# Fitting a minibinder to a Vibrionaceae acetyltransferase

The target is a GNAT-family acetyltransferase from Vibrionaceae, one of a large group of enzymes that move acetyl groups from acetyl-CoA onto other molecules. The binder, a small helical protein, covers a surface with three characters. One part is a strand edge, target residues H75 to T81, with L111 to I114 on a neighbouring strand. Beside it is a greasy, aromatic-rich area formed by target residues M24, I28, F32, W34, F38 and F138. Around these lie charged and polar groups: R68 and K70 on one side, D135, E136 and N140 on another, and H41 and N46 near the far end of the helical contact.

Target sequence: MSIELRPLSPEESGMTFPVFKTYMKPVIEAAFGWDEAFQYHGFTANLQPEWFSWVVSCGHQAGLVCYRQKAESLHIHLLVTFSSQQRQGVASRVITLLKGQACRQNLSLTLSCIKNNHPALHLYRKLGFEVQEEDEHFYNLICYDPCPIHIQ

The binder meets this surface with an N-terminal loop, a long first helix, and a few side chains from its third and fourth helices. The loop runs along the target's strand edge, the first helix crosses the aromatic area, and helix 4 reaches H41 and N46.

Starting design: MMALSDETRLWLKLFEVLNGGTFAELRAIKDEEERARALREKVRERYGEVSEETEAFFEEQLEEYLKFLEEQQ

The predicted pose of the binder on its target:
């Protein structure tokens, strides 16, 4: 089952905030509250359109990912799997793809995870992520060595 | 499955600082340097010491948000 990341076209850049809002507003609102203008500004000011790709699984859009290279890491700014595609291993496959890229570039792989998202945290730990730091609501996670384990 | 960036985490922390009337209070300060000092004090009250990089991020985000709101009018 193939997973590919397809960069958004310029015409699609306006579709990213609606997706972010659909999947993240319930979680953000519960923890912090929600102000549309503030969230829109934060999203558009900090997440550049060229960092986004559709997650495509078997010819269907299965999610949205936003990532870029920082100085010492490949950083995931957003990873959303669509409701119809959840429990199909899509997130794990995207993370595995990005681990491969980070490995080739000699970078760590980093992301943040809400503390109460236990299934996600469990998955990231299985994929070799560790807690680098934390705050009230979030773990900042890092995979220091994203390269595949070589077994002779 | 949901992952977020460190930048998303930080702007949400700024959102928390701005609750409870703090945004209105800071917006009323006309001098940008005075506003930045007031923001740093509110951040320290809520989170204690933060890095210089985090302080700079909060200051920049607040100023850009204020400009964004002016442009919406």
């Amino acid at each position: 089952m193939s997973i590919e990341l397809r960069p958004l076209s310029p015409e699609e850049s306006g579709m990213t905030f609606p997706v972010f809002k659909t999947y993240m507003k319930p979680v953000i609102e519960a923890a912090f509250g929600w102000d549309e203008a503030f969230q829109y500004h934060g999203f558009t000011a900090n997440l550049q359109p060229e960092w986004f790709s559709w997650v495509v699984s078997c010819g269907h859009q299965a999610g949205l990912v936003c990532y870029r290279q920082k100085a010492e890491s490949l950083h995931i700014h957003l990873l959303v799997t669509f409701s119809s595609q959840q429990r199909q291993g899509v997130a794990s496959r995207v993370i595995t793809l990005l681990k491969g890229q980070a490995c080739r570039q000699n970078l760590s792989l980093t992301l943040s995870c809400i503390k109460n998202n236990h299934p996600a945290l469990h998955l990231y730990r299985k994929l070799g992520f560790e807690v680098q730091e934390e705050d009230e609501h979030f773990y900042n996670l890092i995979c220091y060595d994203p390269c595949p384990i070589h077994i002779q | 499955m949901m992952a977020l960036s460190d930048e998303t985490r930080l702007w949400l922390k700024l959102f928390e600082v701005l609750n409870g009337g703090t945004f209105a209070e800071l917006r009323a300060i006309k001098d940008e340097e005075e506003r930045a000092r007031a923001l740093r004090e509110k951040v320290r009250e809520r989170y204690g010491e933060v890095s210089e990089e985090t302080e700079a991020f909060f200051e920049e985000q607040l100023e850009e948000y204020l400009k964004f709101l002016e442009e919406q009018q």

All structures and all verdicts on binding here come from computation, not from experiment. Each mutant is compared with the reference, meaning the best design so far, which at first is the starting design.

## 1. L4 and F57

Problem: What happens when two hydrophobic positions are adjusted together, L to V at position 4 in the N-terminal loop and F to Y at position 57 in helix 4?

Solution: Predicted binding is unchanged, so the starting design remains the reference. L4 packs against target residues M24 and F138 and pairs its backbone with S112. V4 keeps all of that and also touches S112. F57 rests on target N46, and Y57 adds a hydrogen bond there. The likely reason for the small effect is that both substitutions preserve the character of the side chain, greasy at 4 and aromatic at 57.

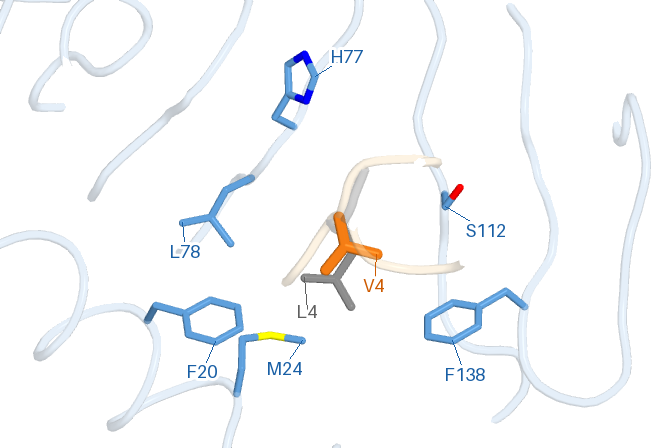
L to V at position 4, with the old side chain in gray, the new one in orange and target residues including M24, S112 and F138 in blue. Here and below, any dashes link polar atoms that lie close in one sampled model; a bond that most other predictions lack is treated as absent in the text.

## 2. M1, E16 and E60

Problem: Three substitutions arrive at once: M to G at position 1, the start of the loop; E to K at position 16, late in helix 1; and E to R at position 60 in helix 4. How does the complex respond to less bulk at one end and reversed charge at two sites?

Solution: The mutant is predicted to boost binding and becomes the new reference. M1 packs on target residues A91, A120 and L123 and pairs its backbone with T81; G1 has only faint contact in that area. E16 touches F32 and hydrogen-bonds to H137, but sits near the like-charged E136. K16 keeps F32 and bonds to the backbone of A31. Losing that repulsion may help. Position 60 has no steady target contact before or after, and the gain cannot be assigned to any one substitution.

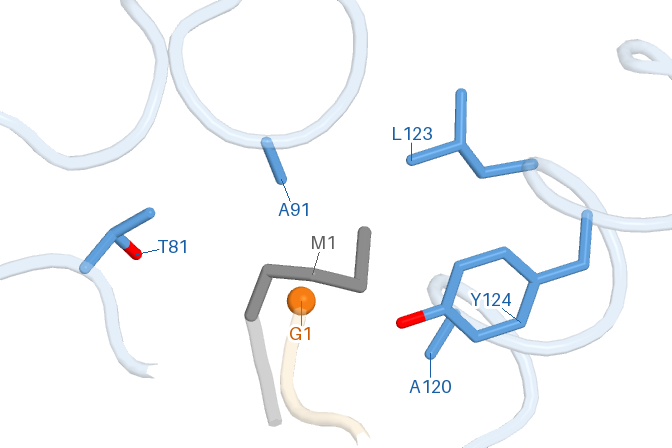
M to G at position 1, shown with target residues T81, A91, A120, L123 and Y124.

## 3. L4 and Q61

Problem: Can the binder use a differently branched side chain in the loop, L to I at position 4, together with an aromatic ring in place of an amide in helix 4, Q to F at position 61?

Solution: This pair brings a predicted gain, and the mutant is carried forward as the reference. I4 keeps the backbone pairing with target S112 and packing on F138, while contacts to M24 and I114 drop away. Q61 hydrogen-bonds to target residues H41 and N46; F61 gives up both bonds and packs on F38, H41 and G42 instead. An aromatic side chain plausibly suits that ring-rich spot, though the two substitutions are not separated here.

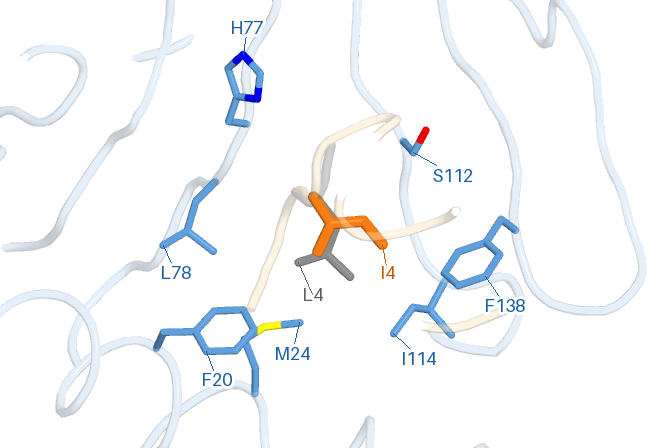
L to I at position 4, shown with target residues including M24, S112, I114 and F138.

## 4. L12

Problem: L12 sits in the first helix. Would L to Y at position 12, which adds a ring and a hydroxyl, serve the complex better?

Solution: The substitution is predicted to be severely damaging, and the reference stays as it is. L12 packs on target residues I28, F32 and F138. Y12 still touches all three and gains packing and a hydrogen bond at Q39. Its neighbours pay, however: W11 loses its own bond to Q39, L14 loses F38, and F15 loses W34. A plausible reading is that tyrosine is too large for this site and disturbs the side chains around it.

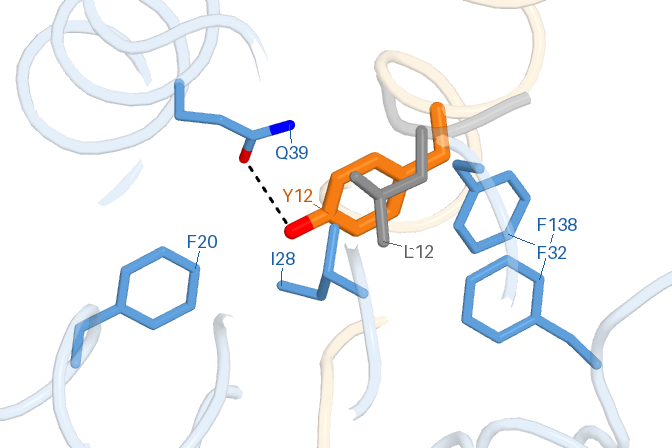
L to Y at position 12, shown with target residues I28, F32, Q39 and F138, among others.

## 5. F15 and Y65

Problem: Two aromatic positions change together, F to Y at position 15 in helix 1 and Y to Q at position 65 in helix 4. Does the interface accept the added polarity?

Solution: The mutant is predicted to destabilize the complex by a wide margin and is set aside. F15 packs on target residues F32, G33, W34, D35 and F38. Y15 loses W34 but gains a hydrogen bond to the backbone of D35. Y65 packs on A37, F38 and H41 and bonds to D35; Q65 keeps only packing on F38 and H41. Less aromatic contact at 65 may contribute, but this pair cannot show which substitution does the harm.

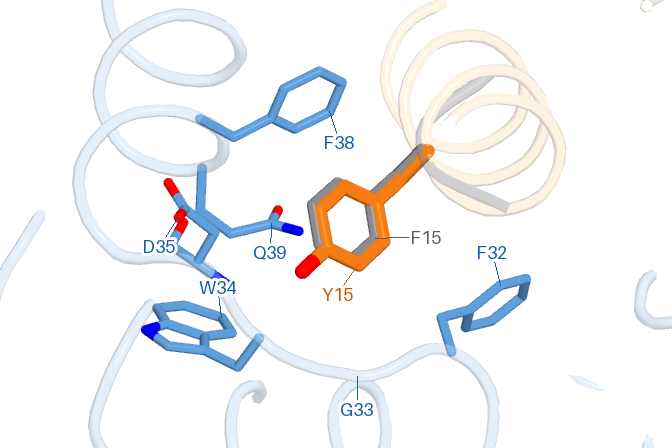
F to Y at position 15, shown with target residues F32, G33, W34, D35, F38 and Q39.

## 6. D6, E7 and K13

Problem: Helix 1 carries several charges. What if three are altered together, with D to N at position 6, E to R at position 7 and K to R at position 13?

Solution: Predicted binding holds level, and the reference is kept. N6 retains the backbone bond to target H75 and gains one to N140. E7 forms salt bridges with R68 and K70 and a hydrogen bond to H77; R7 loses them and lies near the like-charged R68, though it still packs on N46. R13 keeps the salt bridge to D135 that K13 makes. The loss of attraction at position 7 would suggest a penalty, yet none is predicted. Compensation by the other two substitutions is possible but unproven.

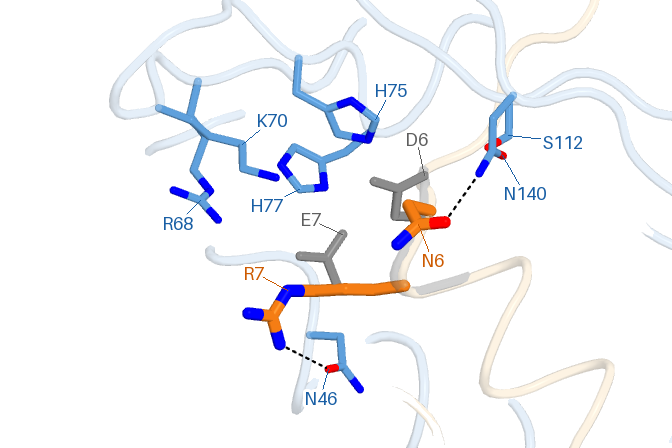
E to R at position 7 and D to N at position 6, shown with target residues including N46, R68, K70, H75 and N140.

## 7. A3

Problem: A3 is a small residue in the N-terminal loop. Does the complex tolerate a long, charged replacement, A to K at position 3?

Solution: It is predicted to be tolerated, with no real change, so the reference stands. That is surprising, because A3 pairs its backbone with target L79 and packs on L111, whereas K3 has no steady target contact. The neighbouring I4 also loses its backbone pairing with S112 and its packing on S112 and F138. The only listed gain is K16 touching H137. These contacts do not explain the level result.

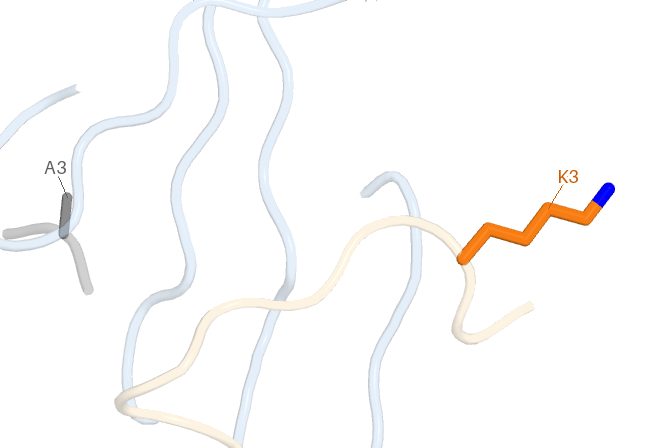
A to K at position 3, with the old binder laid onto the new pose and no target residue close enough to be drawn.

## 8. K16

Problem: Position 16 in helix 1 now holds a lysine. Can an aromatic side chain take its place, K to Y?

Solution: The exchange leaves predicted binding about where it was, and lysine stays in the reference. K16 hydrogen-bonds to the backbone of target A31 and packs on F32. Y16 gives up the bond, keeps F32 and adds H137. Aromatic contact may make up for the lost hydrogen bond, which would fit a site that accepts more than one kind of side chain.

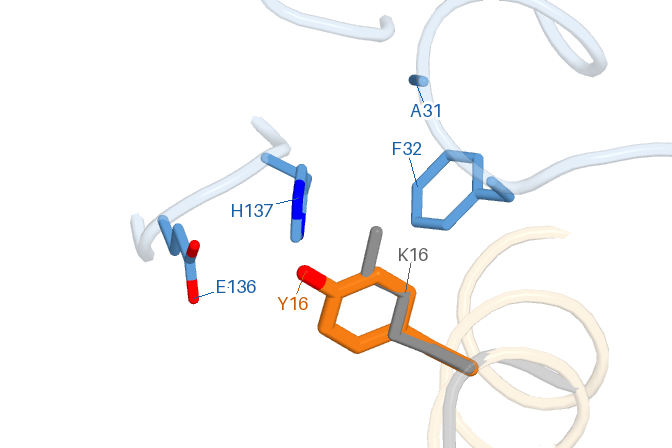
K to Y at position 16, shown with target residues A31, F32, E136 and H137.

## 9. S5

Problem: S5 lies in the loop just before helix 1. What does removing its side chain altogether, S to G at position 5, do to the complex?

Solution: The substitution is predicted to be advantageous, and glycine enters the reference. S5 pairs its backbone with target H77 and also packs on it; G5 keeps the pairing and loses the packing. Elsewhere, M2 reaches V27, D6 forms a salt bridge with K70, and K13 packs on F138. Perhaps the smaller residue lets the loop settle more easily against the strand, although the contacts at position 5 alone do not account for the gain.

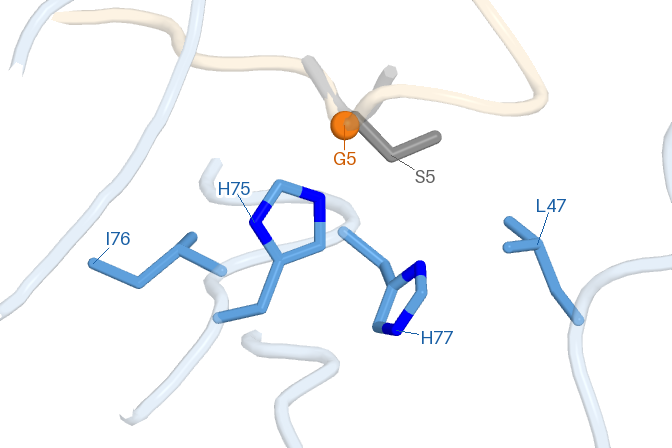
S to G at position 5, shown with target residues L47, H75, I76 and H77.

## 10. R9

Problem: R9 is a long, positively charged side chain in helix 1. Will a shorter ring do the same work, R to H at position 9?

Solution: Binding is predicted to be reduced, so arginine remains. R9 packs on target residues F138 and N140 and hydrogen-bonds to N140. H9 keeps only F138, probably because it is shorter. The loop loosens too: M2 loses M24 and V27, and A3 loses its backbone pairing with L79. New contacts from T8 to L47, and from K13 and K16 to H137, do not rescue the prediction.

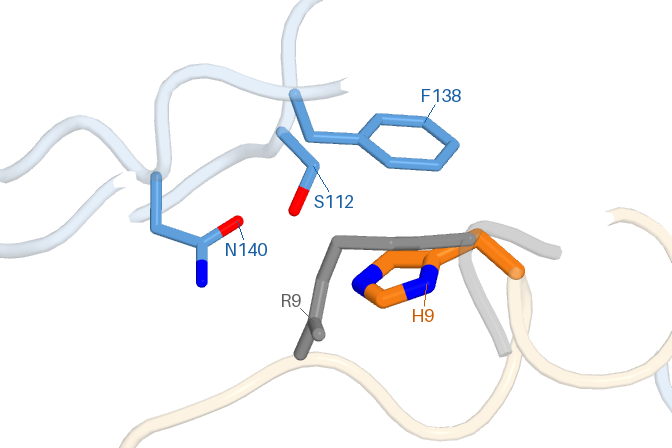
R to H at position 9, shown with target residues S112, F138 and N140.

## 11. I4 and N19

Problem: What follows from putting a negative charge in the loop, I to E at position 4, along with a new aromatic ring just after helix 1, N to F at position 19?

Solution: The pair is predicted to diminish binding, and neither substitution is kept. I4 pairs its backbone with target S112 and packs on S112, I114 and F138; E4 holds no steady target contact. N19 has only a slight touch on F32, and F19 has none. M2 and A3 lose contacts as well. A charged side chain is a poor match for the greasy surroundings of position 4, which may be the main cause, but N19F came with it.

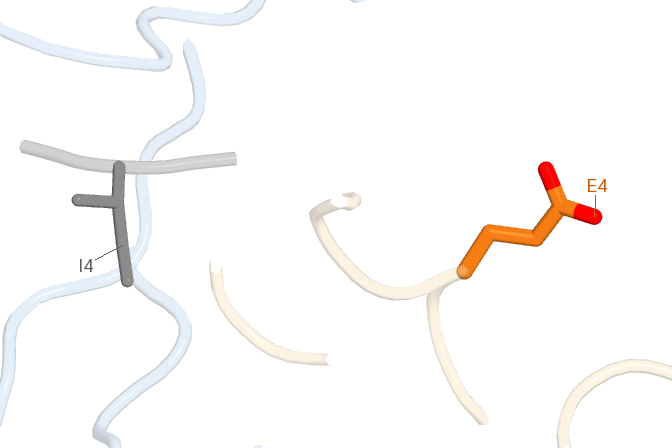
I to E at position 4, with the old binder laid onto the new pose and no target residue close enough to be drawn.

## 12. F61

Problem: F61 in helix 4 is already aromatic. Is a bigger ring, F to W at position 61, a better fit?

Solution: The larger ring brings a predicted loss, and the reference keeps phenylalanine. The contacts give little clue: both F61 and W61 pack on target residues F38, H41 and G42, and Y65 even gains a hydrogen bond to the backbone of F38. The extra bulk may be harder to accommodate, but that is a guess from size alone.

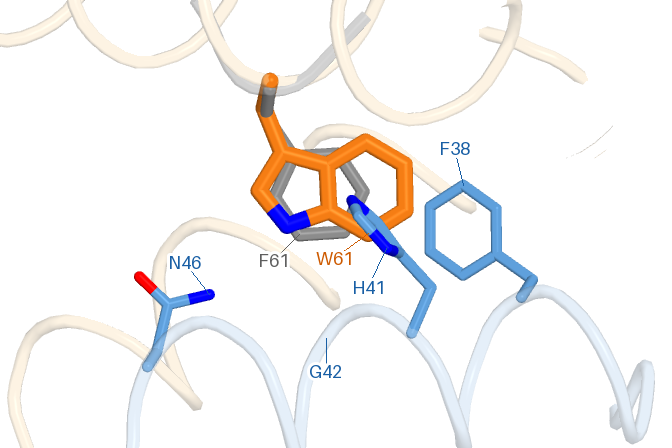
F to W at position 61, shown with target residues F38, H41, G42 and N46.

## 13. I4

Problem: How does the loop cope with a large, greasy ring at position 4, I to F?

Solution: No clear change in binding is predicted, and isoleucine stays. F4 keeps the backbone pairing with target S112 and the packing on F138. It loses packing on S112 and I114 and picks up M24 and I28. One greasy set of contacts replaces another, which probably explains the even result. L12 and K13 do lose F138, while R9 gains a salt bridge with D135.

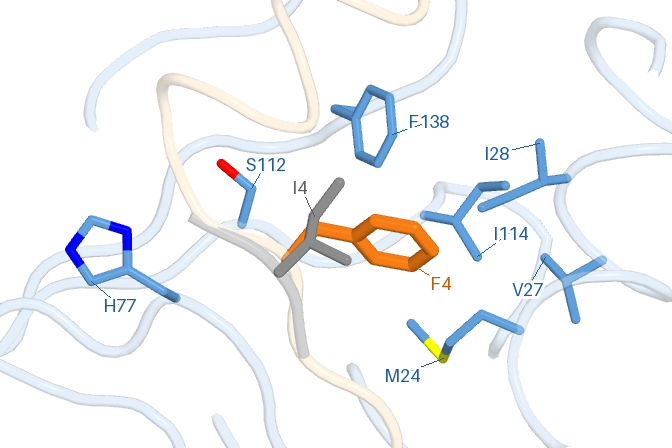
I to F at position 4, shown with target residues including M24, I28, S112, I114 and F138.

## 14. E7

Problem: E7 in helix 1 carries a negative charge. Does the complex notice if the charge stays but the side chain shortens, E to D at position 7?

Solution: Hardly, by prediction: the substitution is tolerated, and the reference does not change. E7 packs on target N46, forms salt bridges with R68 and K70, and hydrogen-bonds to H77. D7 keeps only N46, presumably because it is shorter. The computed result therefore seems to depend little on those polar contacts, in line with the earlier mutant that carried arginine here.

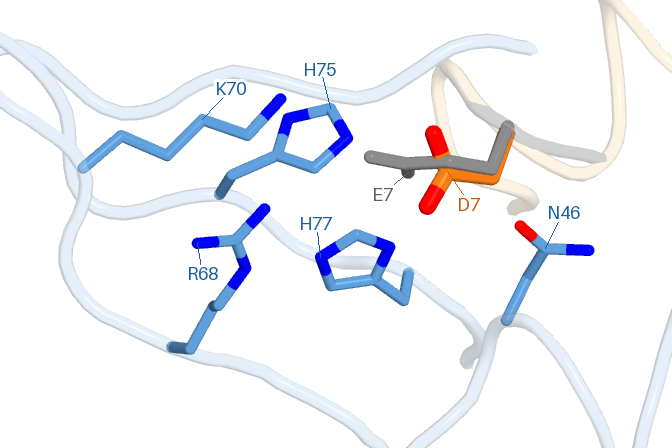
E to D at position 7, shown with target residues N46, R68, K70, H75 and H77.

## 15. A3 and F15

Problem: A positive charge enters the loop, A to R at position 3, while a hydroxyl is added in helix 1, F to Y at position 15. Can the interface carry both?

Solution: Together they are predicted to weaken binding, and the mutant is dropped. R3 loses A3's backbone pairing with target L79 and its packing on L111, keeping just a faint contact with E133. Y15 retains every packing contact of F15, on F32, G33, W34, D35 and F38, and bonds to the backbone of D35. M2 and I4 lose loop contacts. The added polarity at 15 may be unwelcome among aromatic residues, but the pair leaves the blame open.

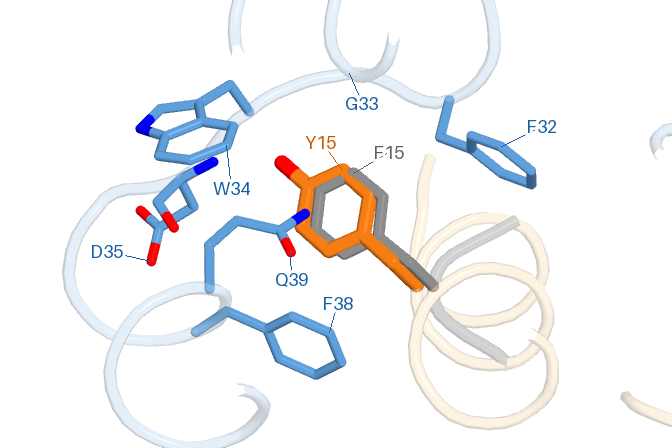
F to Y at position 15, shown with target residues F32, G33, W34, D35, F38 and Q39.

## 16. Y65

Problem: What does the ring of Y65 in helix 4 contribute, if it is cut back to a small polar side chain, Y to S at position 65?

Solution: The mutant is predicted to bind less well, so tyrosine stays in the reference. Y65 packs on target residues A37, F38 and H41, while S65 has only a slight touch on H41. E64 gains packing and a hydrogen bond at H41, and N19 bonds to the backbone of F32, but neither makes up the difference. Serine is simply too small to replace the ring's contacts, the most likely reason for the loss.

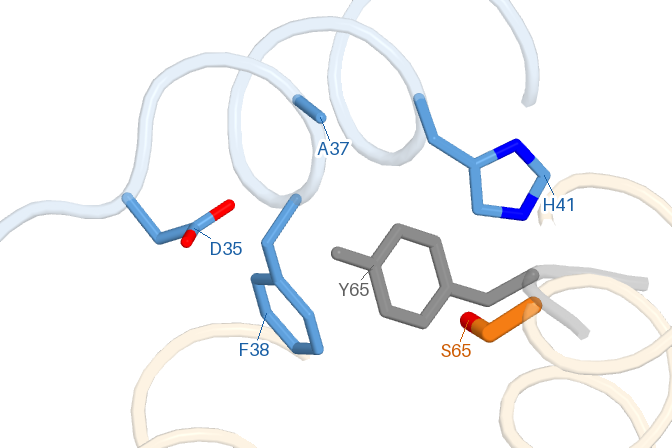
Y to S at position 65, shown with target residues D35, A37, F38 and H41.

## 17. L18

Problem: L18 is near the end of helix 1. Does trimming it slightly, L to V at position 18, matter?

Solution: Predicted binding stays the same, and leucine is retained. L18 packs on target F38, and so does V18. Both are greasy and close in size, which likely explains why the change goes unnoticed.

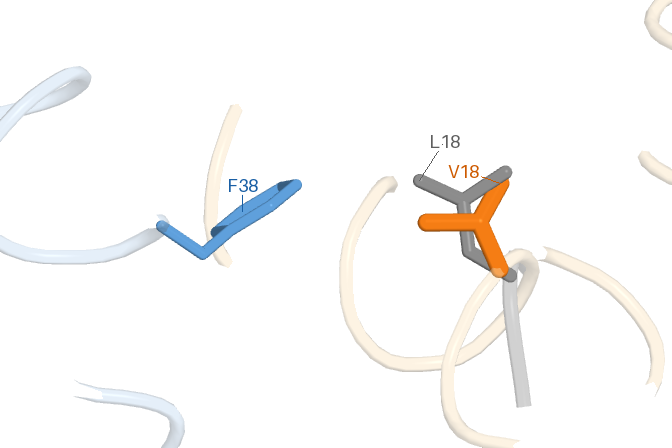
L to V at position 18, shown with target residue F38.

## 18. T8, F15 and K16

Problem: Three helix 1 positions change at once: T to M at position 8, F to M at position 15 and K to S at position 16. Can flexible, greasy side chains and a small polar one stand in?

Solution: The trio is predicted to be neutral, and the reference is unchanged. T8 has slight contact with target residues F20, L47 and H77; M8 packs on F20. M15 loses F32 but keeps G33, W34, D35 and F38. S16 loses the bond to the backbone of A31 and most of its packing. Staying greasy at 15 may limit the damage, though gains and losses could be cancelling within the group.

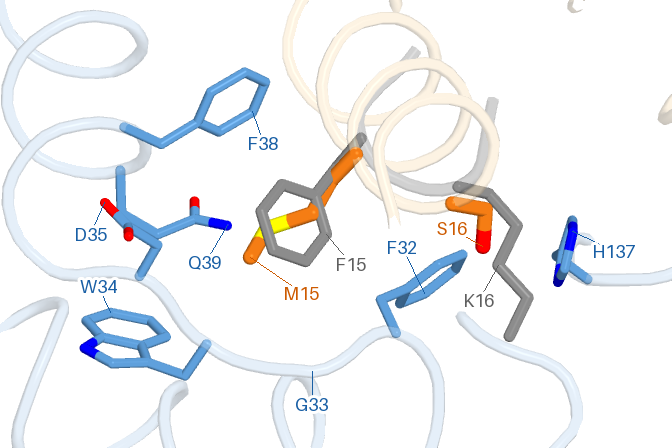
F to M at position 15 and K to S at position 16, shown with target residues including F32, W34, D35, F38 and H137.

## 19. A3 and K16

Problem: Is there value in more grease at two sites, A to I at position 3 in the loop and K to L at position 16 in helix 1?

Solution: Not by prediction: binding comes out level, and neither substitution is adopted. I3 keeps the backbone pairing with target L79 and packs on I76, L79, I95, L111 and Y124, far more than A3 does. L16 still packs on F32 but loses K16's bond to the backbone of A31. That loss may offset the new packing, but the contacts do not settle the matter.

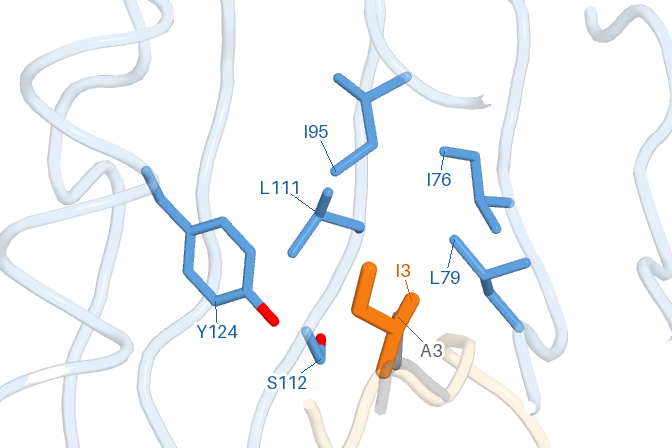
A to I at position 3, shown with target residues I76, L79, I95, L111, S112 and Y124.

## The best design

The overall best is the mutant that gained S5G, which also carries M1G, L4I, E16K, E60R and Q61F. It is predicted to bind far better than the starting design, with a confidently modelled interface.

Final design: GMAIGDETRLWLKLFKVLNGGTFAELRAIKDEEERARALREKVRERYGEVSEETEAFFERFLEEYLKFLEEQQ

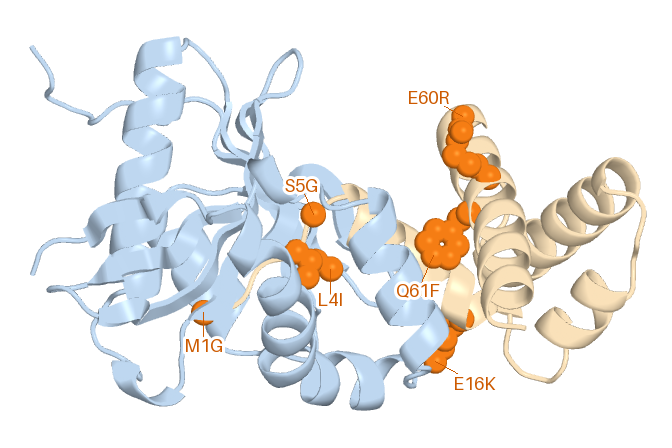
The whole final complex, with the target in pale blue, the binder in pale orange and the side chains that differ from the start as orange spheres.

## What this target wants from a binder

The predictions favor a loop that lies along the target's strand edge, followed by a helix that sets greasy side chains against its aromatic area. In the loop, glycine at position 5 is the clearest gain, since it was tested alone. Position 4 suits a greasy side chain: isoleucine is in the best design, and phenylalanine is tolerated. Glutamate there is best avoided, with the caveat that it was tried only alongside N19F. Position 3 is permissive, as lysine alone leaves the prediction level.

In helix 1, leucine at position 12 matters most among the sites tested, and tyrosine there is strongly disfavored. Arginine at position 9, which reaches target residues F138 and N140, is preferred over histidine. Position 15 faces the target's F32, W34 and F38 and should probably stay greasy. Tyrosine appears there only in two losing pairs, so the case against it is suggestive, not proven. Position 16 accepts lysine or tyrosine, and position 7 does not appear to need its salt bridges.

In helix 4, the predictions favor aromatic side chains of the right size near the target's F38 and H41: tyrosine over serine at position 65, and phenylalanine over tryptophan at position 61. The broader lesson is to match grease with grease, keep the rings that cover F38 and H41, and be wary of adding bulk or polarity where the fit is already close. A longer list of contacts did not reliably mean better predicted binding, and only experiment can show whether any of these designs binds.